Sequence edits in a minibinder against a phage tail assembly chaperone

The target was the phage tail assembly chaperone protein (TAC) from Lactobacillales.

Target sequence: MIEEQLIERLPKEPTVKQVRLALKFGKDFAQMEKMRTNTTDDVQSMDCYLEVIDSTVEFIKVILKLKPKETSELEEWTMERLIGLAFTLFYKLVNPTGVQTESSLEEVEKK

Starting binder sequence: SFLNSVLHYSPEEVAAAEALANALERKIAELRREGNTRENRELISDMQIIVAGLRRMIRITRAAQ

The predicted pose of the binder on its target:
């Protein structure tokens, strides 16, 4: 599997359900990272890290509707590769290509 | 500790997190310009939580380098 082919599986227009899944993932990521870095307990810190990995794999699996073989292959990826894909998918789901918003770069500078 | 060394994000992961946080901040600004609907306020609130988490991850990782 390569990232470009996986990213192309996203719908052009995300549904409300898909946006909610993305926001849930983002909030779960933020919460786990806060817990991981606030604790002095190495076991708890490692558990939070493993939860981040599991949450990230689950997000990608659900949003792309991965088959079991594809999910198994995803779990062989490095953390860097996995996180990069998840963040790209998340960005595309919460910031769909908005024709009504992409033309405003020049207008943003005027404000 | 050794575990902290293993659990730190790479420079590439930090760059991806920063790019995402920046994009979300731009989207928040967009939503604010579109109007103060309840839906937009809820989206902004969720995105602010996520941005805060990403900025925290970036700060902590950079401080450990």
């Amino acid at each position: 599997m390569i990232e470009e082919q996986l990213i192309e599986r996203l719908p052009k227009e995300p549904t409300v359900k898909q946006v909610r899944l993305a926001l849930k993932f983002g909030k779960d990521f933020a919460q786990m990272e806060k817990m991981r870095t606030n604790t002095t307990d190495d076991v708890q810190s490692m558990d939070c890290y493993l939860e981040v990995i599991d949450s990230t794999v689950e997000f990608i699996k659900v949003i792309l509707k991965l088959k079991p073989k594809e999910t198994s292959e995803l779990e062989e990826w490095t953390m860097e590769r996995l996180i990069g894909l998840a963040f790209t998918l998340f960005y595309k789901l919460v910031n769909p290509t908005g024709v009504q918003t992409e033309s405003s770069l020049e207008e943003v500078e005027k404000k | 500790s050794f575990l902290n060394s293993v659990l730190h994000y790479s420079p590439e992961e930090v760059a991806a997190a920063e790019a995402l946080a920046n994009a979300l901040e731009r989207k928040i600004a967009e939503l604010r310009r579109e109007g103060n609907t309840r839906e937009n306020r809820e989206l902004i609130s969720d995105m602010q939580i996520i941005v805060a988490g990403l900025r925290r991850m970036i700060r902590i990782t950079r401080a450990a380098q």

All structures and outcomes below were computed rather than measured, with each effect reflecting how a model rated the interface it had predicted.

Step 1 made the edit L7R, in the loop after the binder's first helix, and predicted binding was stronger. L7 had rested against target S45 and Y49 and formed a backbone hydrogen bond to target R36. The arginine lay against R36 instead, despite their like charges. Elsewhere, binder F2 gained target M46 and binder L24 gained target V94, while binder E12 left the similarly charged target E80. These changes may have mattered more than the arginine itself. The variant became the parent sequence, the best design so far and the basis for further edits.

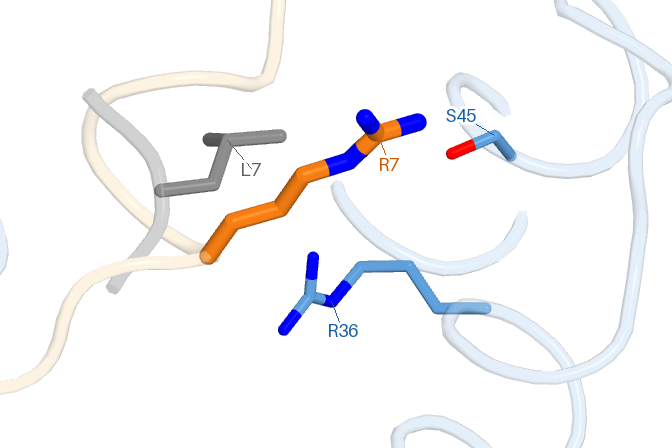
L7R with target R36 and S45, the old binder laid onto the new pose; the old side chain is gray, the new one orange and target residues blue. These views use one predicted model apiece and draw its polar contacts as dashes; the description keeps to bonds found in a majority of the models.

Step 2 combined A16S and L24Y in helix 2 with I50F in helix 3, and scored far below the parent sequence. Binder A16 had touched target F87, binder L24 had met target F90 and V94, and binder I50 had sat among target L23, G26, K27 and F90. The variant could not be placed reliably. Two bulky rings may have crowded this largely nonpolar surface, or the serine may have suited it poorly, but no edit could be singled out.

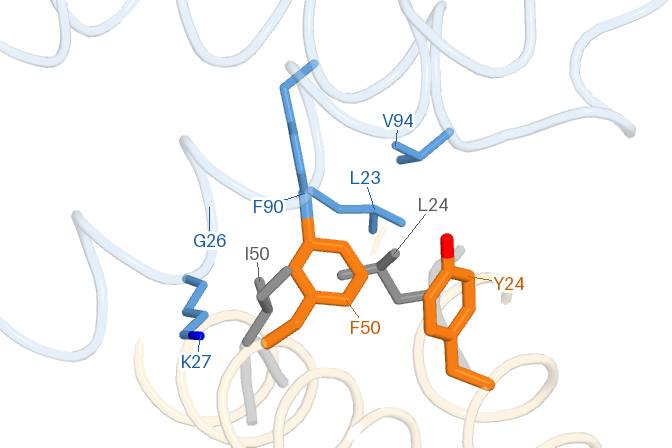
I50F and L24Y with target L23, G26, K27, F90 and V94.

In step 3, L3M in helix 1 left predicted affinity about the same. The leucine had contacted target S45, whereas the methionine contacted the adjacent target M46. One nonpolar side chain apparently served as well as the other, and L3 was retained.

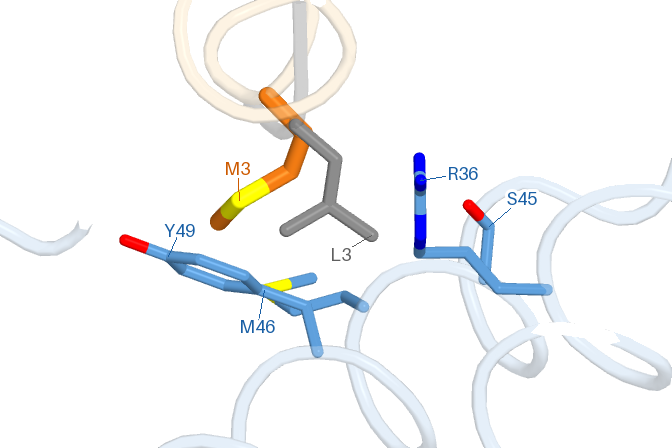
L3M with target R36, S45, M46 and Y49.

Step 4, L54V in helix 3, gave a far poorer predicted binder. L54 had only grazed target F87, yet with valine no dependable binding arrangement emerged. So light a contact did not explain the loss. Valine is shorter and less favorable in helices, so it may have disturbed the binder's own packing. The leucine stayed.

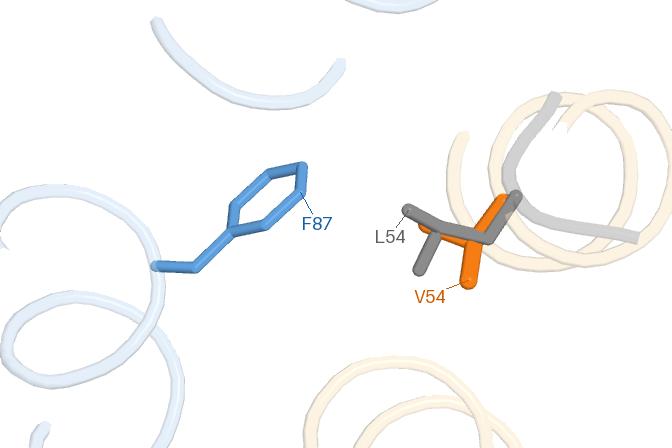
L54V beside target F87.

With F2I in helix 1, step 5 scored about level with the parent sequence. The phenylalanine had lain against target M46 and Y49, while the isoleucine held no lasting contact. Binder R7 and I60 also lost target R36 and T37, respectively, but binder E39 gained a salt bridge to target R20, which may have offset the losses. The edit was not kept.

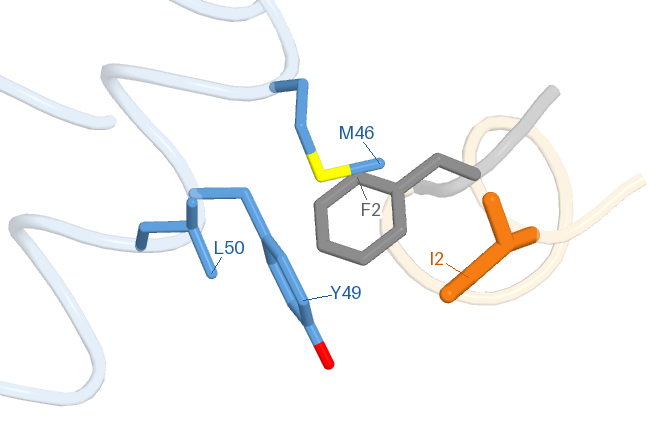
F2I with target M46, Y49 and L50.

Step 6 introduced E13D near the start of helix 2, and predicted affinity was higher. The glutamate had contacted target E80. The aspartate kept that contact, added target I83 and formed a hydrogen bond to the backbone of target G84. Its shorter side chain probably placed the same negative charge where the backbone could engage it. Binder K27 also gained target V94, and binder L54 gained target F29. This variant, carrying L7R and E13D, became the parent sequence.

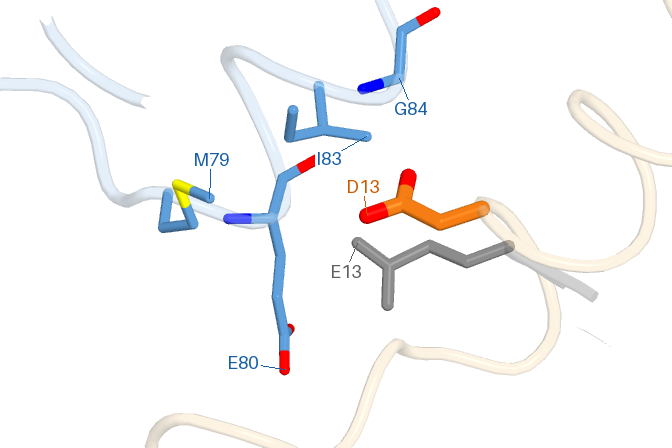
E13D with target M79, E80, I83 and G84.

Step 7 brought together L20K and K27F in helix 2 and G53W in helix 3, and the variant greatly underperformed in silico. Binder L20 had nestled against target F87, F90 and Y91, binder K27 had met target V94, and binder G53 had just reached target F29 and A30. The model found no convincing placement afterward. A charge in the aromatic patch or a large ring in the space left by glycine could each have been responsible. None of the edits was carried forward.

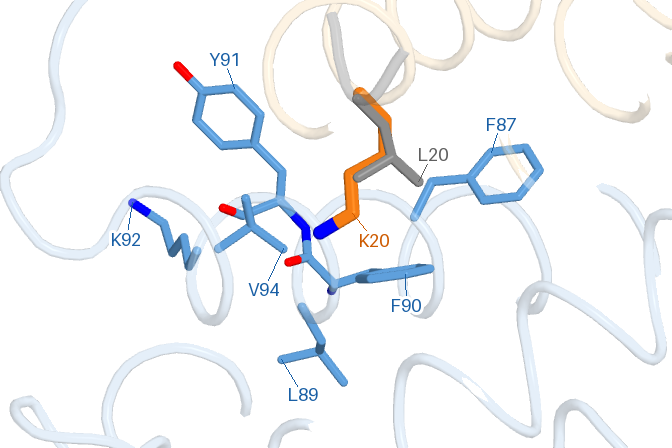
L20K with target F87, L89, F90, Y91, K92 and V94, the variant laid onto the earlier design's pose.

In step 8, Y9L in the loop, with D46W and I50T in helix 3, made predicted binding much weaker. Binder Y9 had contacted target F29, E33 and I83 and hydrogen-bonded to E33. Binder D46 had formed a salt bridge with target K27, next to the site filled by binder I50. The variant's position was uncertain. Leucine lacks the tyrosine hydroxyl, tryptophan lacks the charge, and threonine offers less nonpolar surface than isoleucine, so any of the three may have contributed. The parent sequence was unchanged.

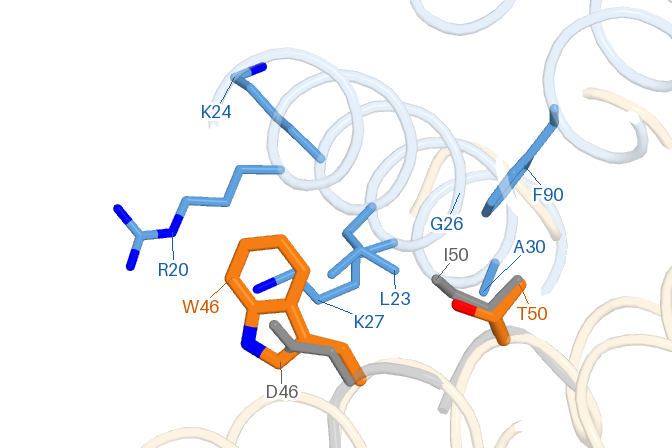
I50T and D46W with target R20, L23, K24, G26, K27, A30 and F90, the variant laid onto the earlier design's pose.

The loop edit S10A, in step 9, scored far below the parent sequence. The serine had touched target E80, and the alanine variant had no well-defined position on the target. That contact alone hardly explained the result. A serine just before a helix often caps it by hydrogen bonding to the backbone, so losing the hydroxyl may have loosened the start of helix 2. S10 was retained.

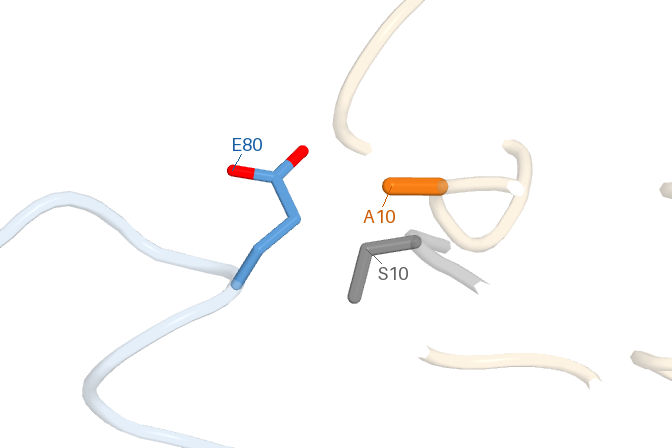
S10A beside target E80.

Step 10 tested I49E in helix 3, and predicted binding was essentially unchanged. The isoleucine had brushed target K27 and A30, while the glutamate lay more fully against K27, whose positive charge should suit it. Binder F2 gained target S45, and binder L3 exchanged target D42 for M32 and M35, but binder Y9 lost its packing against target F29 and E33. Gains and losses appeared to cancel, and the parent sequence stood.

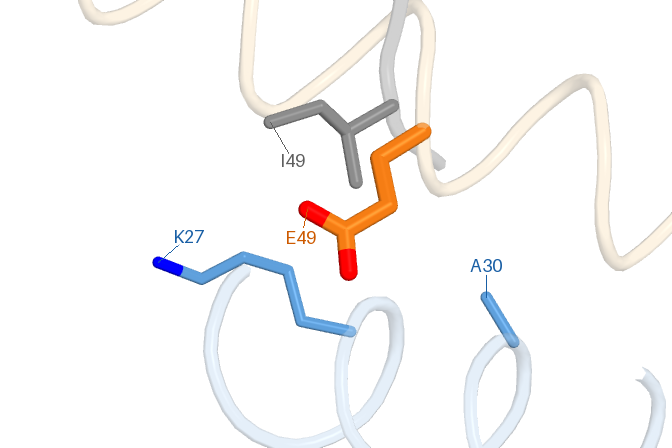
I49E with target K27 and A30.

Step 11 joined R7T in the loop with D13Y and L20F in helix 2, and predicted affinity was far lower. Binder R7 had only skimmed target R36, but binder D13 had bonded to the target G84 backbone and binder L20 had fitted against target F87, F90 and Y91. No trustworthy complex was predicted. The larger rings may have fitted poorly at those two sites, although their effects could not be separated from that of the threonine. All three edits were dropped.

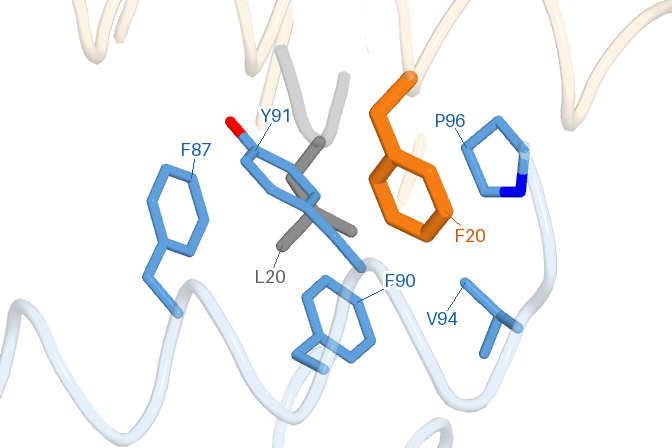
L20F with target F87, F90, Y91, V94 and P96.

Step 12, V6M at the end of helix 1, produced an about equally good predicted binder. Valine had made marginal contact with target M46, and the longer methionine reached both M46 and Y49 of the target. The added nonpolar contact brought no clear benefit, so V6 remained.

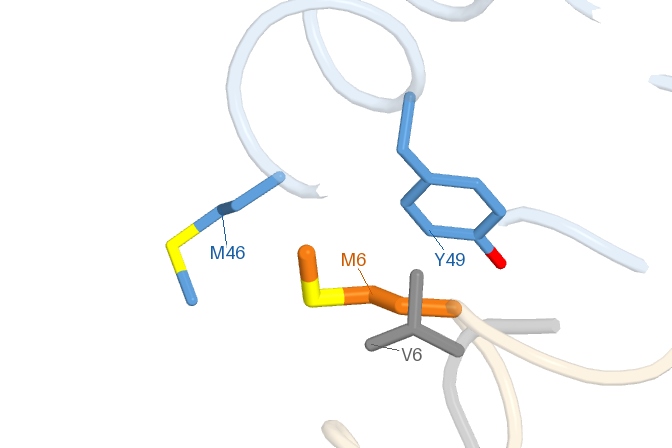
V6M with target M46 and Y49.

In step 13, I60L in helix 3 performed on a par with the parent sequence in silico. Both side chains leaned on target T37, suggesting that this site tolerated either branching pattern. Binder L3 gained target M46, and binder S10 lost target E80. The parent sequence again stayed as it was.

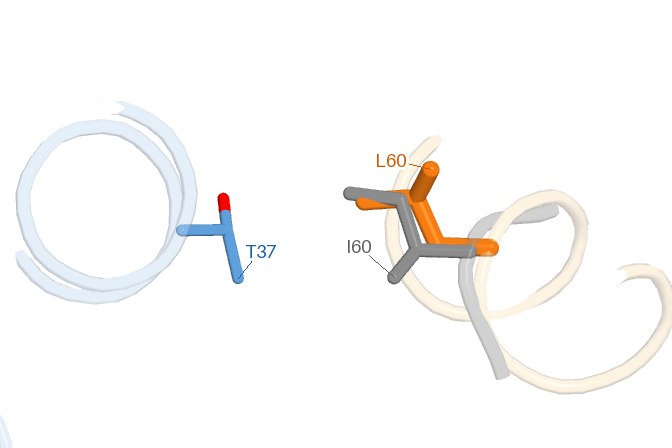
I60L beside target T37.

Step 14 combined Y9L in the loop, A17E in helix 2 and D46N in helix 3, and yielded a much poorer predicted binder. Binder Y9 had hydrogen-bonded to target E33, binder A17 had sat against target F87, and binder D46 had paired with target K27. The variant could not be positioned with confidence and was discarded. As in step 8, the tyrosine hydroxyl and the aspartate charge were removed together, which suggested that one or both mattered. However, a new charge beside target F87 could also have caused the loss.

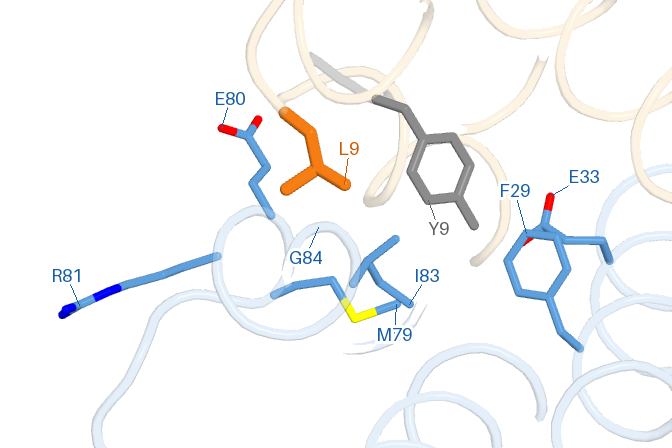
Y9L with target F29, E33, M79, E80, R81, I83 and G84, the variant laid onto the earlier design's pose.

Step 15 applied R7L in the loop with I49E and I60L in helix 3, and the variant outperformed the parent sequence in silico. The binder shifted on the target. Where R7 had grazed target R36, the restored leucine lay against the nonpolar side chains of target M32 and Y49. Binder E49 met target K27 more fully than isoleucine had, and binder L60 reached target R36 as well as T37. Binder F2 gained target S45 and Y49, and binder L3 traded target D42 for M32, while binder Y9 lost target F29 and binder S10 lost target E80.

I49E and I60L had each been neutral alone, and R7L reversed the favorable edit of step 1. The gain therefore seemed to depend on the combination or on the surrounding sequence, which now included D13, and could not be assigned to one edit. The variant became the parent sequence.

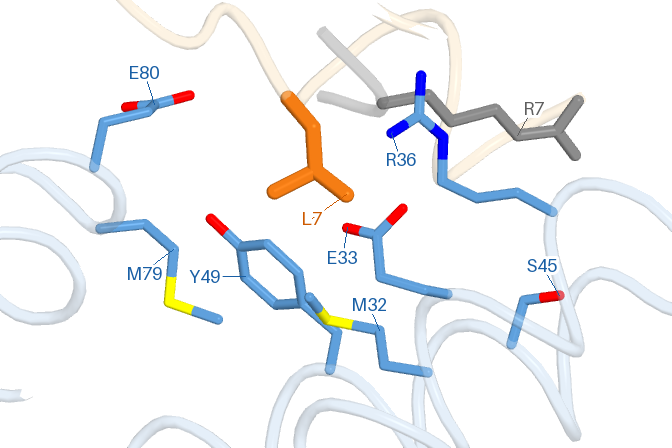
R7L with target M32, E33, R36, S45, Y49, M79 and E80.

In step 16, G53D in helix 3 made predicted binding far weaker. The glycine had lightly touched target F29, A30 and E33, and the aspartate pressed against A30. Although binder Y9 regained target F29, it lost target E80, binder H8 lost its backbone hydrogen bond to the same residue, and binder K27 lost target V94. Added bulk and a negative charge near target E33 probably disturbed the fit of the helices. The edit was not kept.

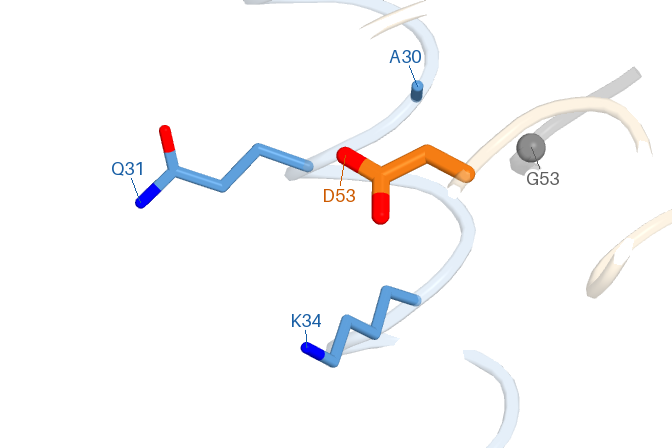
G53D with target A30, Q31 and K34.

The best design overall came from step 15 and differed from the start by E13D, I49E and I60L. It scored far above the starting binder, and its interface was predicted with confidence.

Final binder sequence: SFLNSVLHYSPEDVAAAEALANALERKIAELRREGNTRENRELISDMQEIVAGLRRMIRLTRAAQ

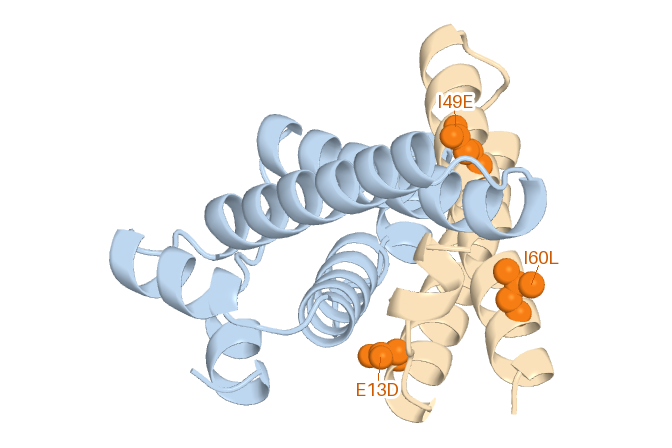
The whole final complex, with the target pale blue, the binder pale orange and the side chains that differ from the start as orange spheres.

Taken together, the predictions favored a binder that covered target F87, F90, Y91 and V94 with small or medium aliphatic side chains: alanine at binder positions 16, 17, 19 and 23, leucine at 20, 24 and 54, and isoleucine at 50. Binder F2, L3, V6 and L7 formed a second nonpolar group around target M32, M46 and Y49. Positions 2, 3 and 6 tolerated other nonpolar residues, as did position 60, while the preference at 7 depended on context. The favored polar pairings were binder Y9 with target E33 and binder D46 with target K27, with binder E49 alongside. Aspartate was preferred to glutamate at binder position 13, although its bond to target G84 did not persist in the final complex.

The predictions disfavored shortening binder L54 to valine, removing the hydroxyl of binder S10 and replacing binder G53 with aspartate, even though these residues made little contact with the target. With less certainty, because the edits came in groups, they also favored keeping charges and bulky rings away from the target's aromatic patch and preserving the binder's tyrosine at 9 and negative charge at 46.